# Design review: a minibinder for an M67 family metallopeptidase

The target was an M67 family metallopeptidase from an Alphaproteobacteria bacterium.

Target sequence: MTVSAVSLAAADLAALARAAEETFPDEACAILEGTVTGTVVQVERVHLAPNVAADRRLAFEVDPRVLLRLHRELRGTPRDIVGVWHSHPDGNATPSATDFARTYDPSLAWIITGVTGAGATASRAFRVDSVAFAEVALTERRS

Starting binder sequence: MEKLEYSIDEVIDFAIILLERGFPRNDIRSLGRLLYENFGEKTLEVMKEKGSKEQFERFIEIMQ

Computed backbone of the complex, before any changes:
Amino acid sequence: MTVSAVSLAAADLAALARAAEETFPDEACAILEGTVTGTVVQVERVHLAPNVAADRRLAFEVDPRVLLRLHRELRGTPRDIVGVWHSHPDGNATPSATDFARTYDPSLAWIITGVTGAGATASRAFRVDSVAFAEVALTERRS
Amino acid sequence: MEKLEYSIDEVIDFAIILLERGFPRNDIRSLGRLLYENFGEKTLEVMKEKGSKEQFERFIEIMQ
């Protein structure tokens, strides 16, 4: 199965944009919880996480306590960790070379929000395949 | 408040899941740092016992 789109509530996307603005000029990050329906990743909850990277302006590392908590809480439920969100303080919602990972899970979604001193800009969604990130549709739900 | 409420086995099992799923290198590194902070060198012993050779070598590479 290859991810074709990522869907999340408009309120969640707004909260992520605000988190990006509040964290600027550092990168902000979050873990995406949800389900997969066909080829669409359905984000149902967003979990803002402290960025514990050594240089937070240039990189992000999700506080692993958030990942551990979710792993334990979601065990035995139909929901899972389905993706990662982070902000780019250069305003460019494009994956960087430093975000690069050679191993991939095609069901794992990525959302990136560009942000500058003037505020959040675009948000874009991606899947990871064997060689690169590929952009996918990002849709907002009203519920 | 920095006391970890998880056993080393639980955290290593989760680290192996992240390796299998291809989570970002930085997420695995952050979890590895948490493991070292709470369990020290036992981290490598348990990872070697529970993970495949490939998973162990990849974990080492990620941690440096």

All structures and changes in binding described here were computed, and none was measured.

## 1. V11I

With V11I, in its first helix, the binder was predicted to bind more weakly than the parent, which at this point was the starting design. V11 rested against the target's L68, and isoleucine did the same without finding another partner. The extra carbon may have crowded a site that valine already filled, but the contacts alone did not explain the loss.

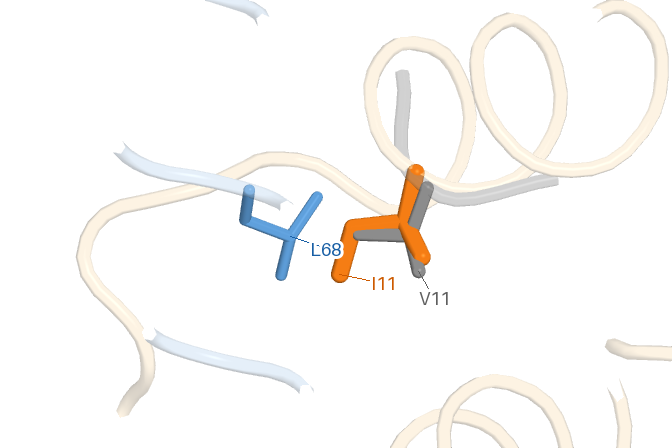
The binder's V11I change beside target L68, with the old side chain in gray, the new one in orange and target residues in blue. Throughout, dashed lines are the polar contacts of just the one model drawn; the text goes by what most predictions agree on, which may be fewer bonds.

## 2. L31F

L31F, in the second helix, made the binder far less likely to bind, by the model. L31 had lain against P64 and L68, a hydrophobic patch on a target helix. With phenylalanine there, the binder could not be placed reliably on the target. Both side chains are nonpolar, so the trouble was probably shape: a broad, rigid ring may not fit where a branched leucine does.

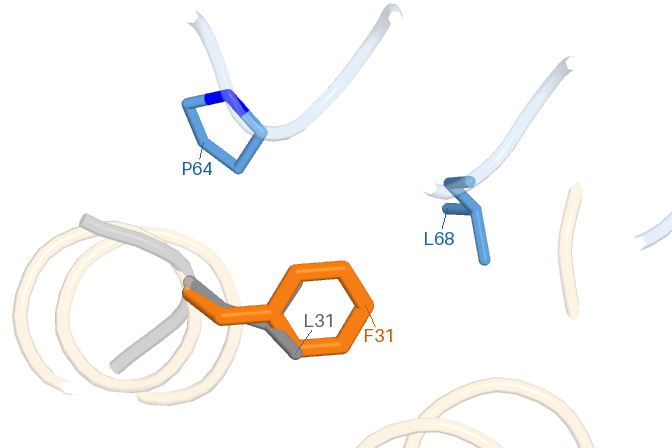
Binder position 31 in the L31F change, shown with target P64 and L68.

## 3. R21N

The R21N variant was predicted to bind much more weakly than the parent. From the first helix, R21 had formed a salt bridge with the target's D80 and a hydrogen bond to the backbone of target I81, while its own backbone bonded to that of target D105. The variant had no dependable binding position. Asparagine can donate hydrogen bonds, but it is short and neutral, and presumably lacked the reach and charge this acidic site called for.

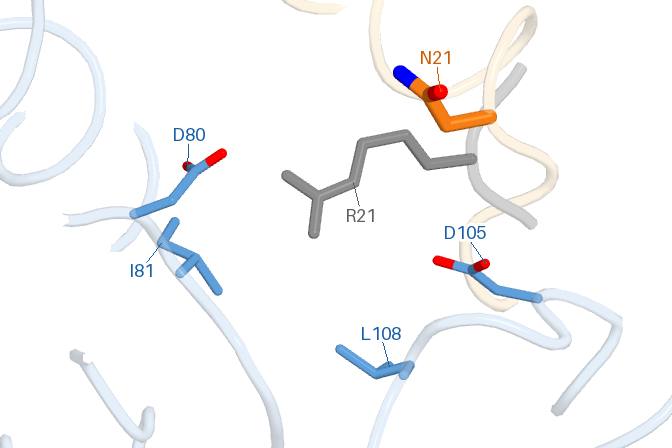
R21N on the binder, with target D80, I81, D105 and L108.

## 4. S30K

Changing S30 to lysine, in the second helix, left the binder far less likely to bind, by the model. The serine had hydrogen-bonded to the target's E61 and sat against target P64. A lysine near a glutamate might seem to offer a salt bridge, yet no convincing complex emerged. The likely reading is that this position lay too close to the target surface to accept a long side chain.

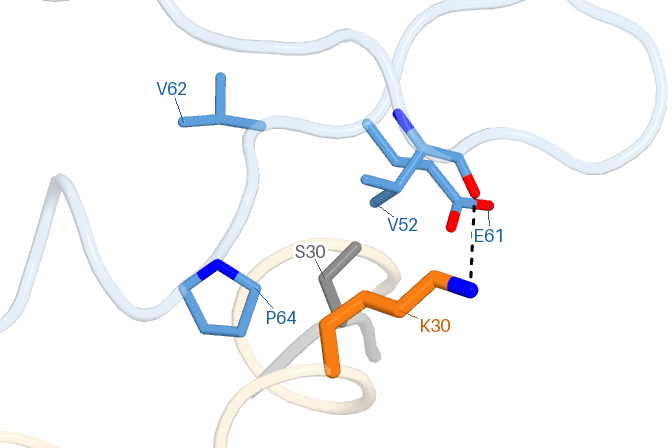
The binder's S30K change among target V52, E61, V62 and P64.

## 5. R21Y

With R21Y, the binder was predicted to bind far more weakly. The model found no trustworthy arrangement to replace the one in which R21 engaged the target's D80, I81 and D105. Tyrosine reaches farther than asparagine and carries a hydroxyl, but it is stiff and uncharged. Together, the two replacements suggested that the site depended on arginine's positive charge and flexible reach, and that polarity alone was insufficient.

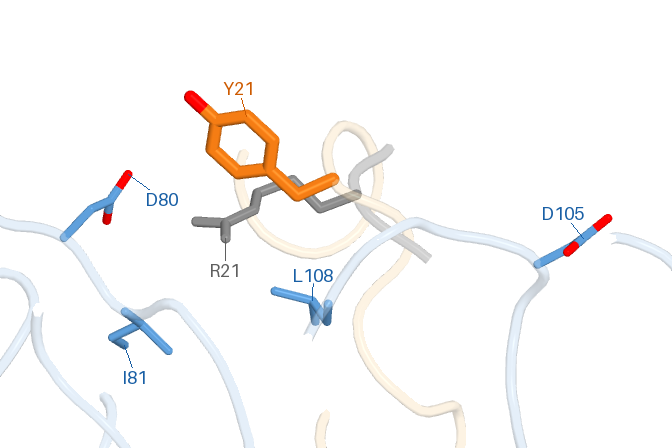
Target D80, I81, D105 and L108 around the binder's R21Y change.

## 6. R58F

R58F, in the fourth helix, made the binder less likely to bind than the parent, by the model. R58 had only grazed the target's T103, whereas phenylalanine settled against A101 and R102 in the same target loop. The closer contact therefore brought no benefit, and the contacts did not show why. One possibility is that this fairly polar stretch of loop offered too little hydrophobic surface to reward an aromatic ring.

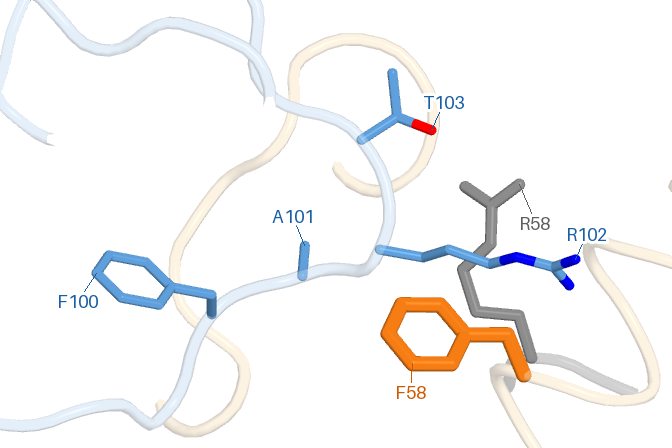
R58F on the binder next to target F100, A101, R102 and T103.

## 7. S30F

The binder carrying S30F was predicted to bind much more weakly. Phenylalanine could not reproduce the serine's hydrogen bond to target E61, and although a ring can stack well on a proline such as target P64, the model reached no reliable complex. Since lysine and phenylalanine differ so much in chemistry, their shared bulk was the simplest explanation for their shared result.

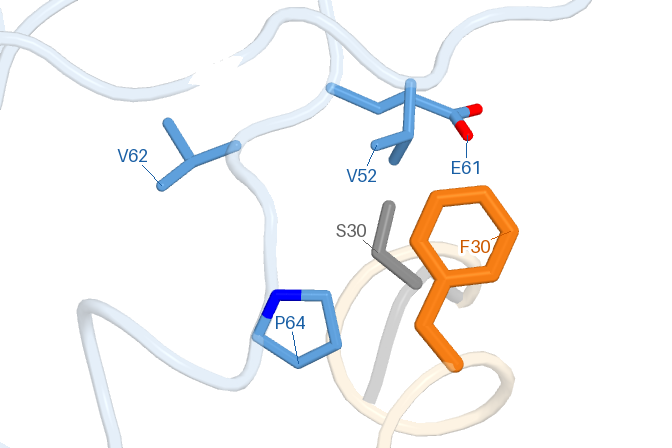
Binder position 30 in the S30F change, with target V52, E61, V62 and P64.

## 8. F23V

F23V, in the loop between the first two helices, produced a binder predicted to bind more weakly than the parent. F23 had nestled against the target's I81 and L108. Valine reached neither and lay against target Y104 instead. It kept the nonpolar character but was apparently too short to span that hydrophobic surface, and the new contact did not make up the difference.

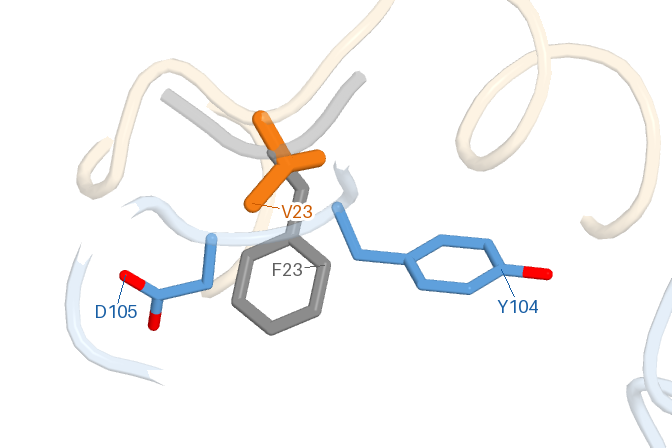
The binder's F23V change near target Y104 and D105, with the old binder laid onto the new pose.

## 9. D27G

With D27G, in the second helix, the binder was predicted to bind far more tightly, and this design became the parent. D27 had pressed a charged carboxylate against the target's hydrophobic L67. Glycine made only faint contact there, but its neighbors gained: binder F23 now reached L67, and binder P24 met target T103 and L108. Binder S30 gave up its hydrogen bond to target E61.

Removing the aspartate probably spared the cost of stripping water from a charge against a nonpolar surface, and left room for the binder's loop to settle in. Glycine usually destabilizes a helix, but here the better fit seemed to outweigh that cost.

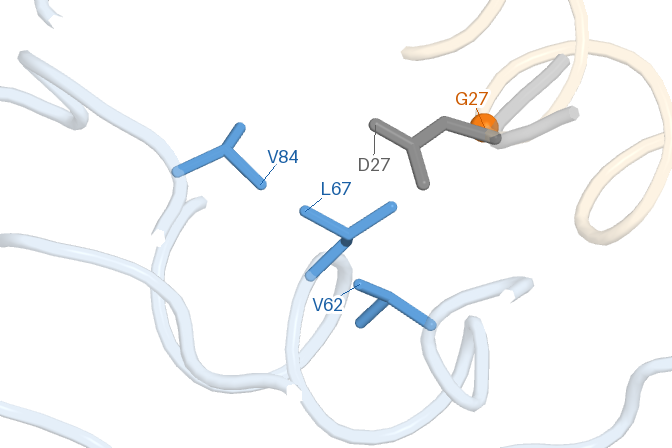
D27G on the binder, shown with target V62, L67 and V84.

## 10. G32L

G32L, also in the second helix, made the binder much less likely to bind, by the model, than the D27G parent. Neither glycine nor leucine at this position touched the target consistently, so the effects appeared elsewhere. Binder P24 lost target T103 and L108 while gaining V84, binder L34 left target R65, and binder R21 picked up target L108.

The leucine may have disturbed the binder's own packing and displaced the residues facing the target, though the contacts did not establish this.

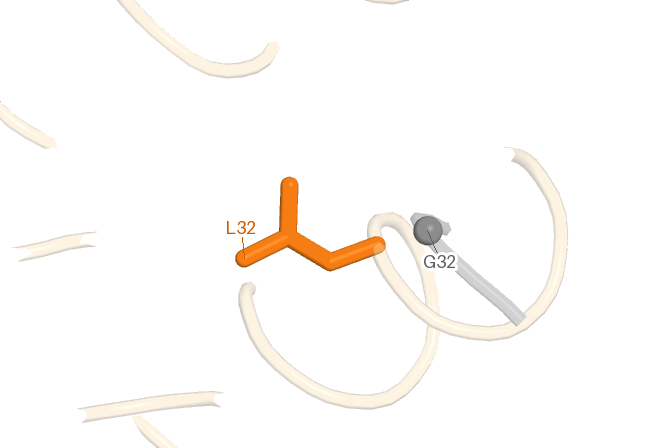
The binder's G32L change, with no target residue near enough to be drawn.

## 11. S30H

By the model, S30H left the binder far less likely to bind. In this parent, S30 hydrogen-bonded to the backbone of target V62 and still sat against target P64. Histidine can also form hydrogen bonds, but the variant had no credible placement on the target. A bond to the target's backbone demands a close approach, which an imidazole ring probably obstructed.

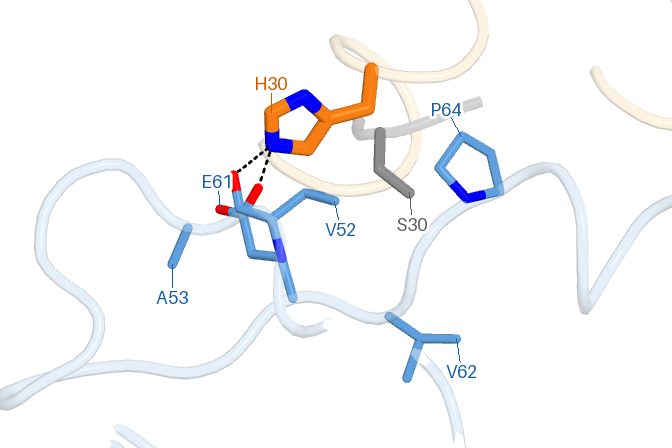
S30H on the binder among target V52, A53, E61, V62 and P64.

## 12. N26Q

The N26Q variant was predicted to bind more tightly and became the new parent, keeping D27G. Near the start of the second helix, N26 had hydrogen-bonded to the backbone of target F60 and touched target R102. Q26 instead lay against F60, hydrogen-bonded to target D99, and formed a backbone-to-backbone bond with target V62.

Nearby, the backbone of binder R25 gained a hydrogen bond to target Y104, and binder R29 came against target E61. Binder P24 lost target T103, and binder L34 lost target R65. Glutamine's extra methylene plausibly let the same amide group reach D99 while the helix seated itself against the target's loop.

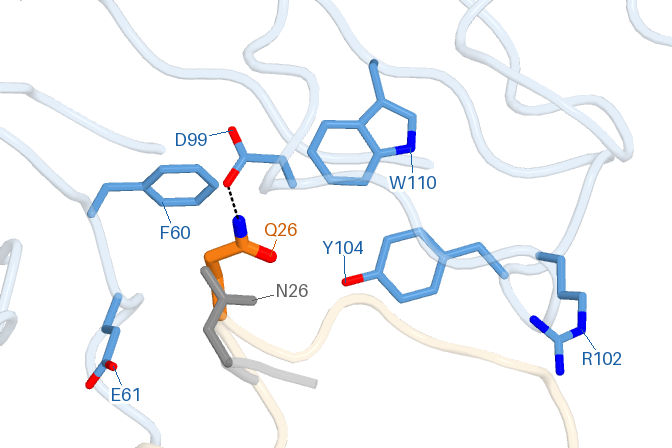
The binder's N26Q change with target F60, E61, D99, R102, Y104 and W110.

## 13. R25D

With R25D, the binder was predicted to bind more weakly than the parent carrying D27G and N26Q. From the second helix, R25 had hydrogen-bonded to the backbone of target T98 and engaged target Y104 through both its side chain and its backbone. Aspartate merely brushed target R102. The loss spread along the helix: binder Q26 lost its packing on target F60 and its backbone bond to V62, and binder R29 came away from target E61.

A long hydrogen-bond donor had given way to a short acceptor, which likely loosened the seating of this end of the helix.

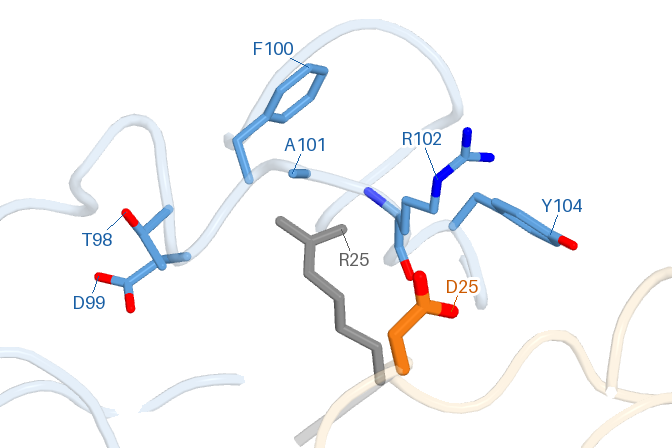
R25D on the binder beside target T98, D99, F100, A101, R102 and Y104.

## 14. F23D

F23D made the binder far less likely to bind, by the model. F23 had by now been covering the target's L67, I81 and L108. Aspartate only skimmed target T103, Y104 and P106, and the binder shifted on the target. Binder R21 lost its bond to the backbone of target I81, binder G22 its backbone bond to target D105, and binder P24 its contact with target L108.

New contacts from binder Q26 to target R102 and Y104, and from binder S30 to target E61, did not compensate. Read alongside F23V, this suggested that a large hydrophobic side chain here anchored the whole loop.

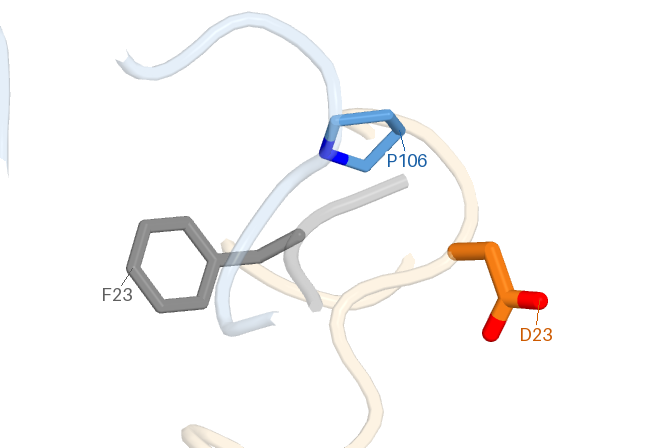
The binder's F23D change near target P106, with the old binder superimposed on the new pose.

## 15. G22D

The binder with G22D, in that same loop, was predicted to bind more weakly. G22 had made a backbone-to-backbone hydrogen bond with target D105. Aspartate kept it and added contacts with target T103 and Y104, but the backbone of binder R25 lost its bond to Y104. The new side chain may have strained a turn that suited glycine, or placed a negative charge unfavorably close to D105.

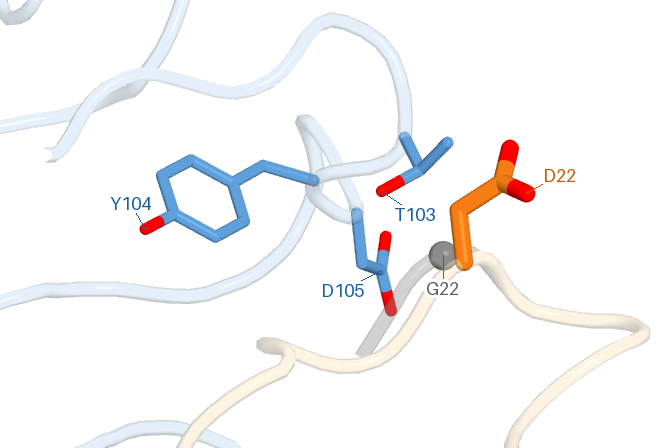
G22D on the binder with target T103, Y104 and D105.

## 16. E5Q

With E5Q, in the binder's N-terminal loop, predicted binding was essentially unchanged, and the parent was retained. Both glutamate and glutamine hydrogen-bonded to the target's R72 through the binder's backbone. Because that bond did not involve the side chain, it was understandable that removing the charge mattered little.

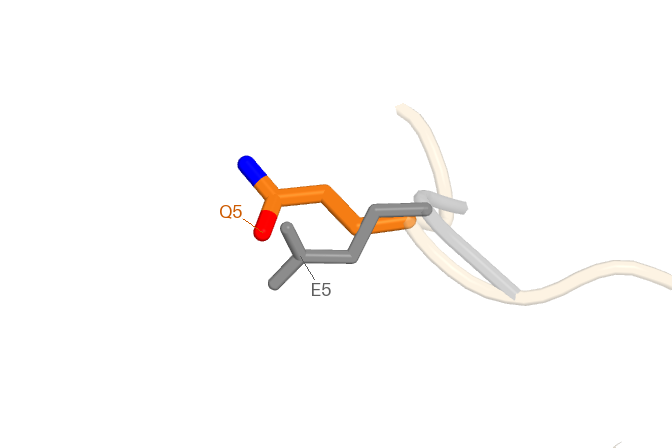
The binder's E5Q change, shown alone because no target residue lies close enough to be drawn.

## 17. L31N

L31N gave a binder predicted to bind much more weakly. Where leucine had sat firmly on target P64 and L68, asparagine hardly reached either. Hydrogen bonds also disappeared far from the change, between binder E5 and target R72, binder G22 and target D105, and the backbone of binder R25 and target Y104. Binder Q26 gained a contact with target E61.

A polar amide was probably a poor cover for this nonpolar patch. Taken with L31F, the result implied that the position needed both hydrophobicity and a size close to leucine's.

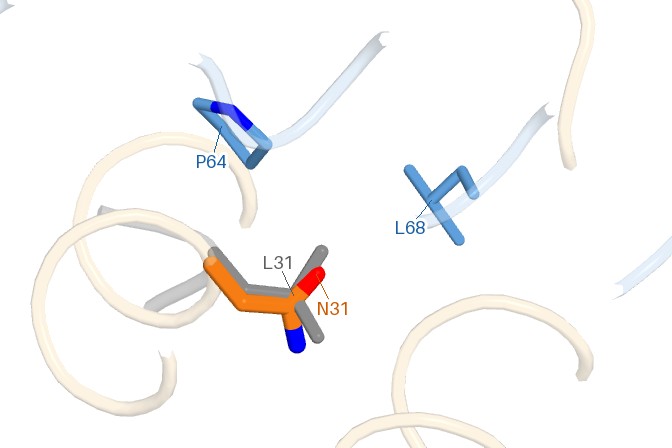
Target P64 and L68 beside the binder's L31N change.

## 18. S30A

By the model, the S30A variant was less likely to bind than the parent. Alanine stayed against target P64 but had no hydroxyl to bond with the backbone of target V62. Binder R33 gained a hydrogen bond to the backbone of target V52, while the backbone of binder R25 lost its bond to target Y104. The setback was milder than with the bulky replacements, suggesting that small size preserved the fit and that serine's hydroxyl added something further.

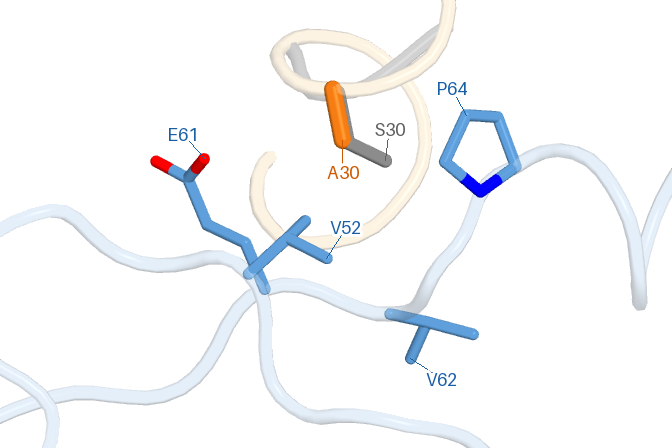
S30A on the binder, shown with target V52, E61, V62 and P64.

## 19. S30D

With S30D, the binder was predicted to bind far more weakly. The parent's serine had bonded to the backbone of target V62 and touched target P64, whereas the aspartate variant could not be positioned with any certainty. Aspartate is short, but still larger than serine, and it would have brought a negative charge close to target E61. Crowding and repulsion may both have contributed.

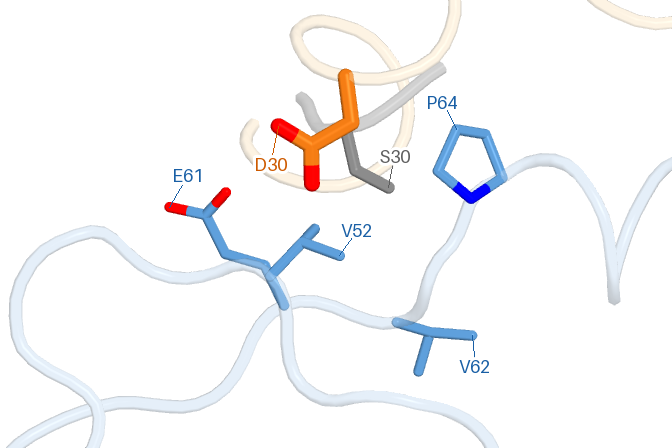
The binder's S30D change among target V52, E61, V62 and P64.

## The resulting design

The best design came from step 12 and carried D27G and N26Q. It was predicted to bind far more tightly than the starting binder, and the model was confident in its interface.

Final binder sequence: MEKLEYSIDEVIDFAIILLERGFPRQGIRSLGRLLYENFGEKTLEVMKEKGSKEQFERFIEIMQ

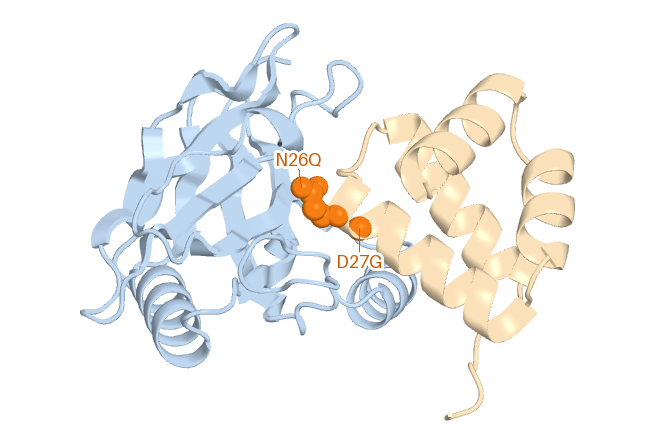
The whole final complex, with the target in pale blue, the binder in pale orange and the side chains that differ from the start as orange spheres.

## What the predictions favored for this target

The predictions favored nonpolar side chains of well-matched size on the target's hydrophobic surfaces. Binder L31 covered target P64 and L68, and neither a ring nor an amide could replace it. Binder Y6, V11, F14 and L34 lined the same target helix, with valine preferred to isoleucine at 11. In the binder's loop, the large ring of F23 spanned target L67, I81 and L108, while P24 met target V84, L108 and W110.

Around this core, the model favored long polar side chains. Binder R21 ended up in salt bridges with target D80 and D105, binder R25 bonded to target T98 and Y104, and binder Q26 reached target D99. Arginine was also preferred to phenylalanine at binder position 58, by target T103. Further salt bridges joined binder E10 to target R72 and binder R29 and R33 to target E61, though these were never varied.

Where space appeared tight, small residues were favored: glycine at binder positions 22, 27 and 32, and serine at 30, whose hydroxyl bonded to the backbone of target V62. The predictions argued against bulk at 30 or 32, against replacing R21 with a neutral residue, and against aspartate at 22, 23, 25, 27 or 30. The largest predicted gain came from removing a charged side chain that faced the target's hydrophobic L67.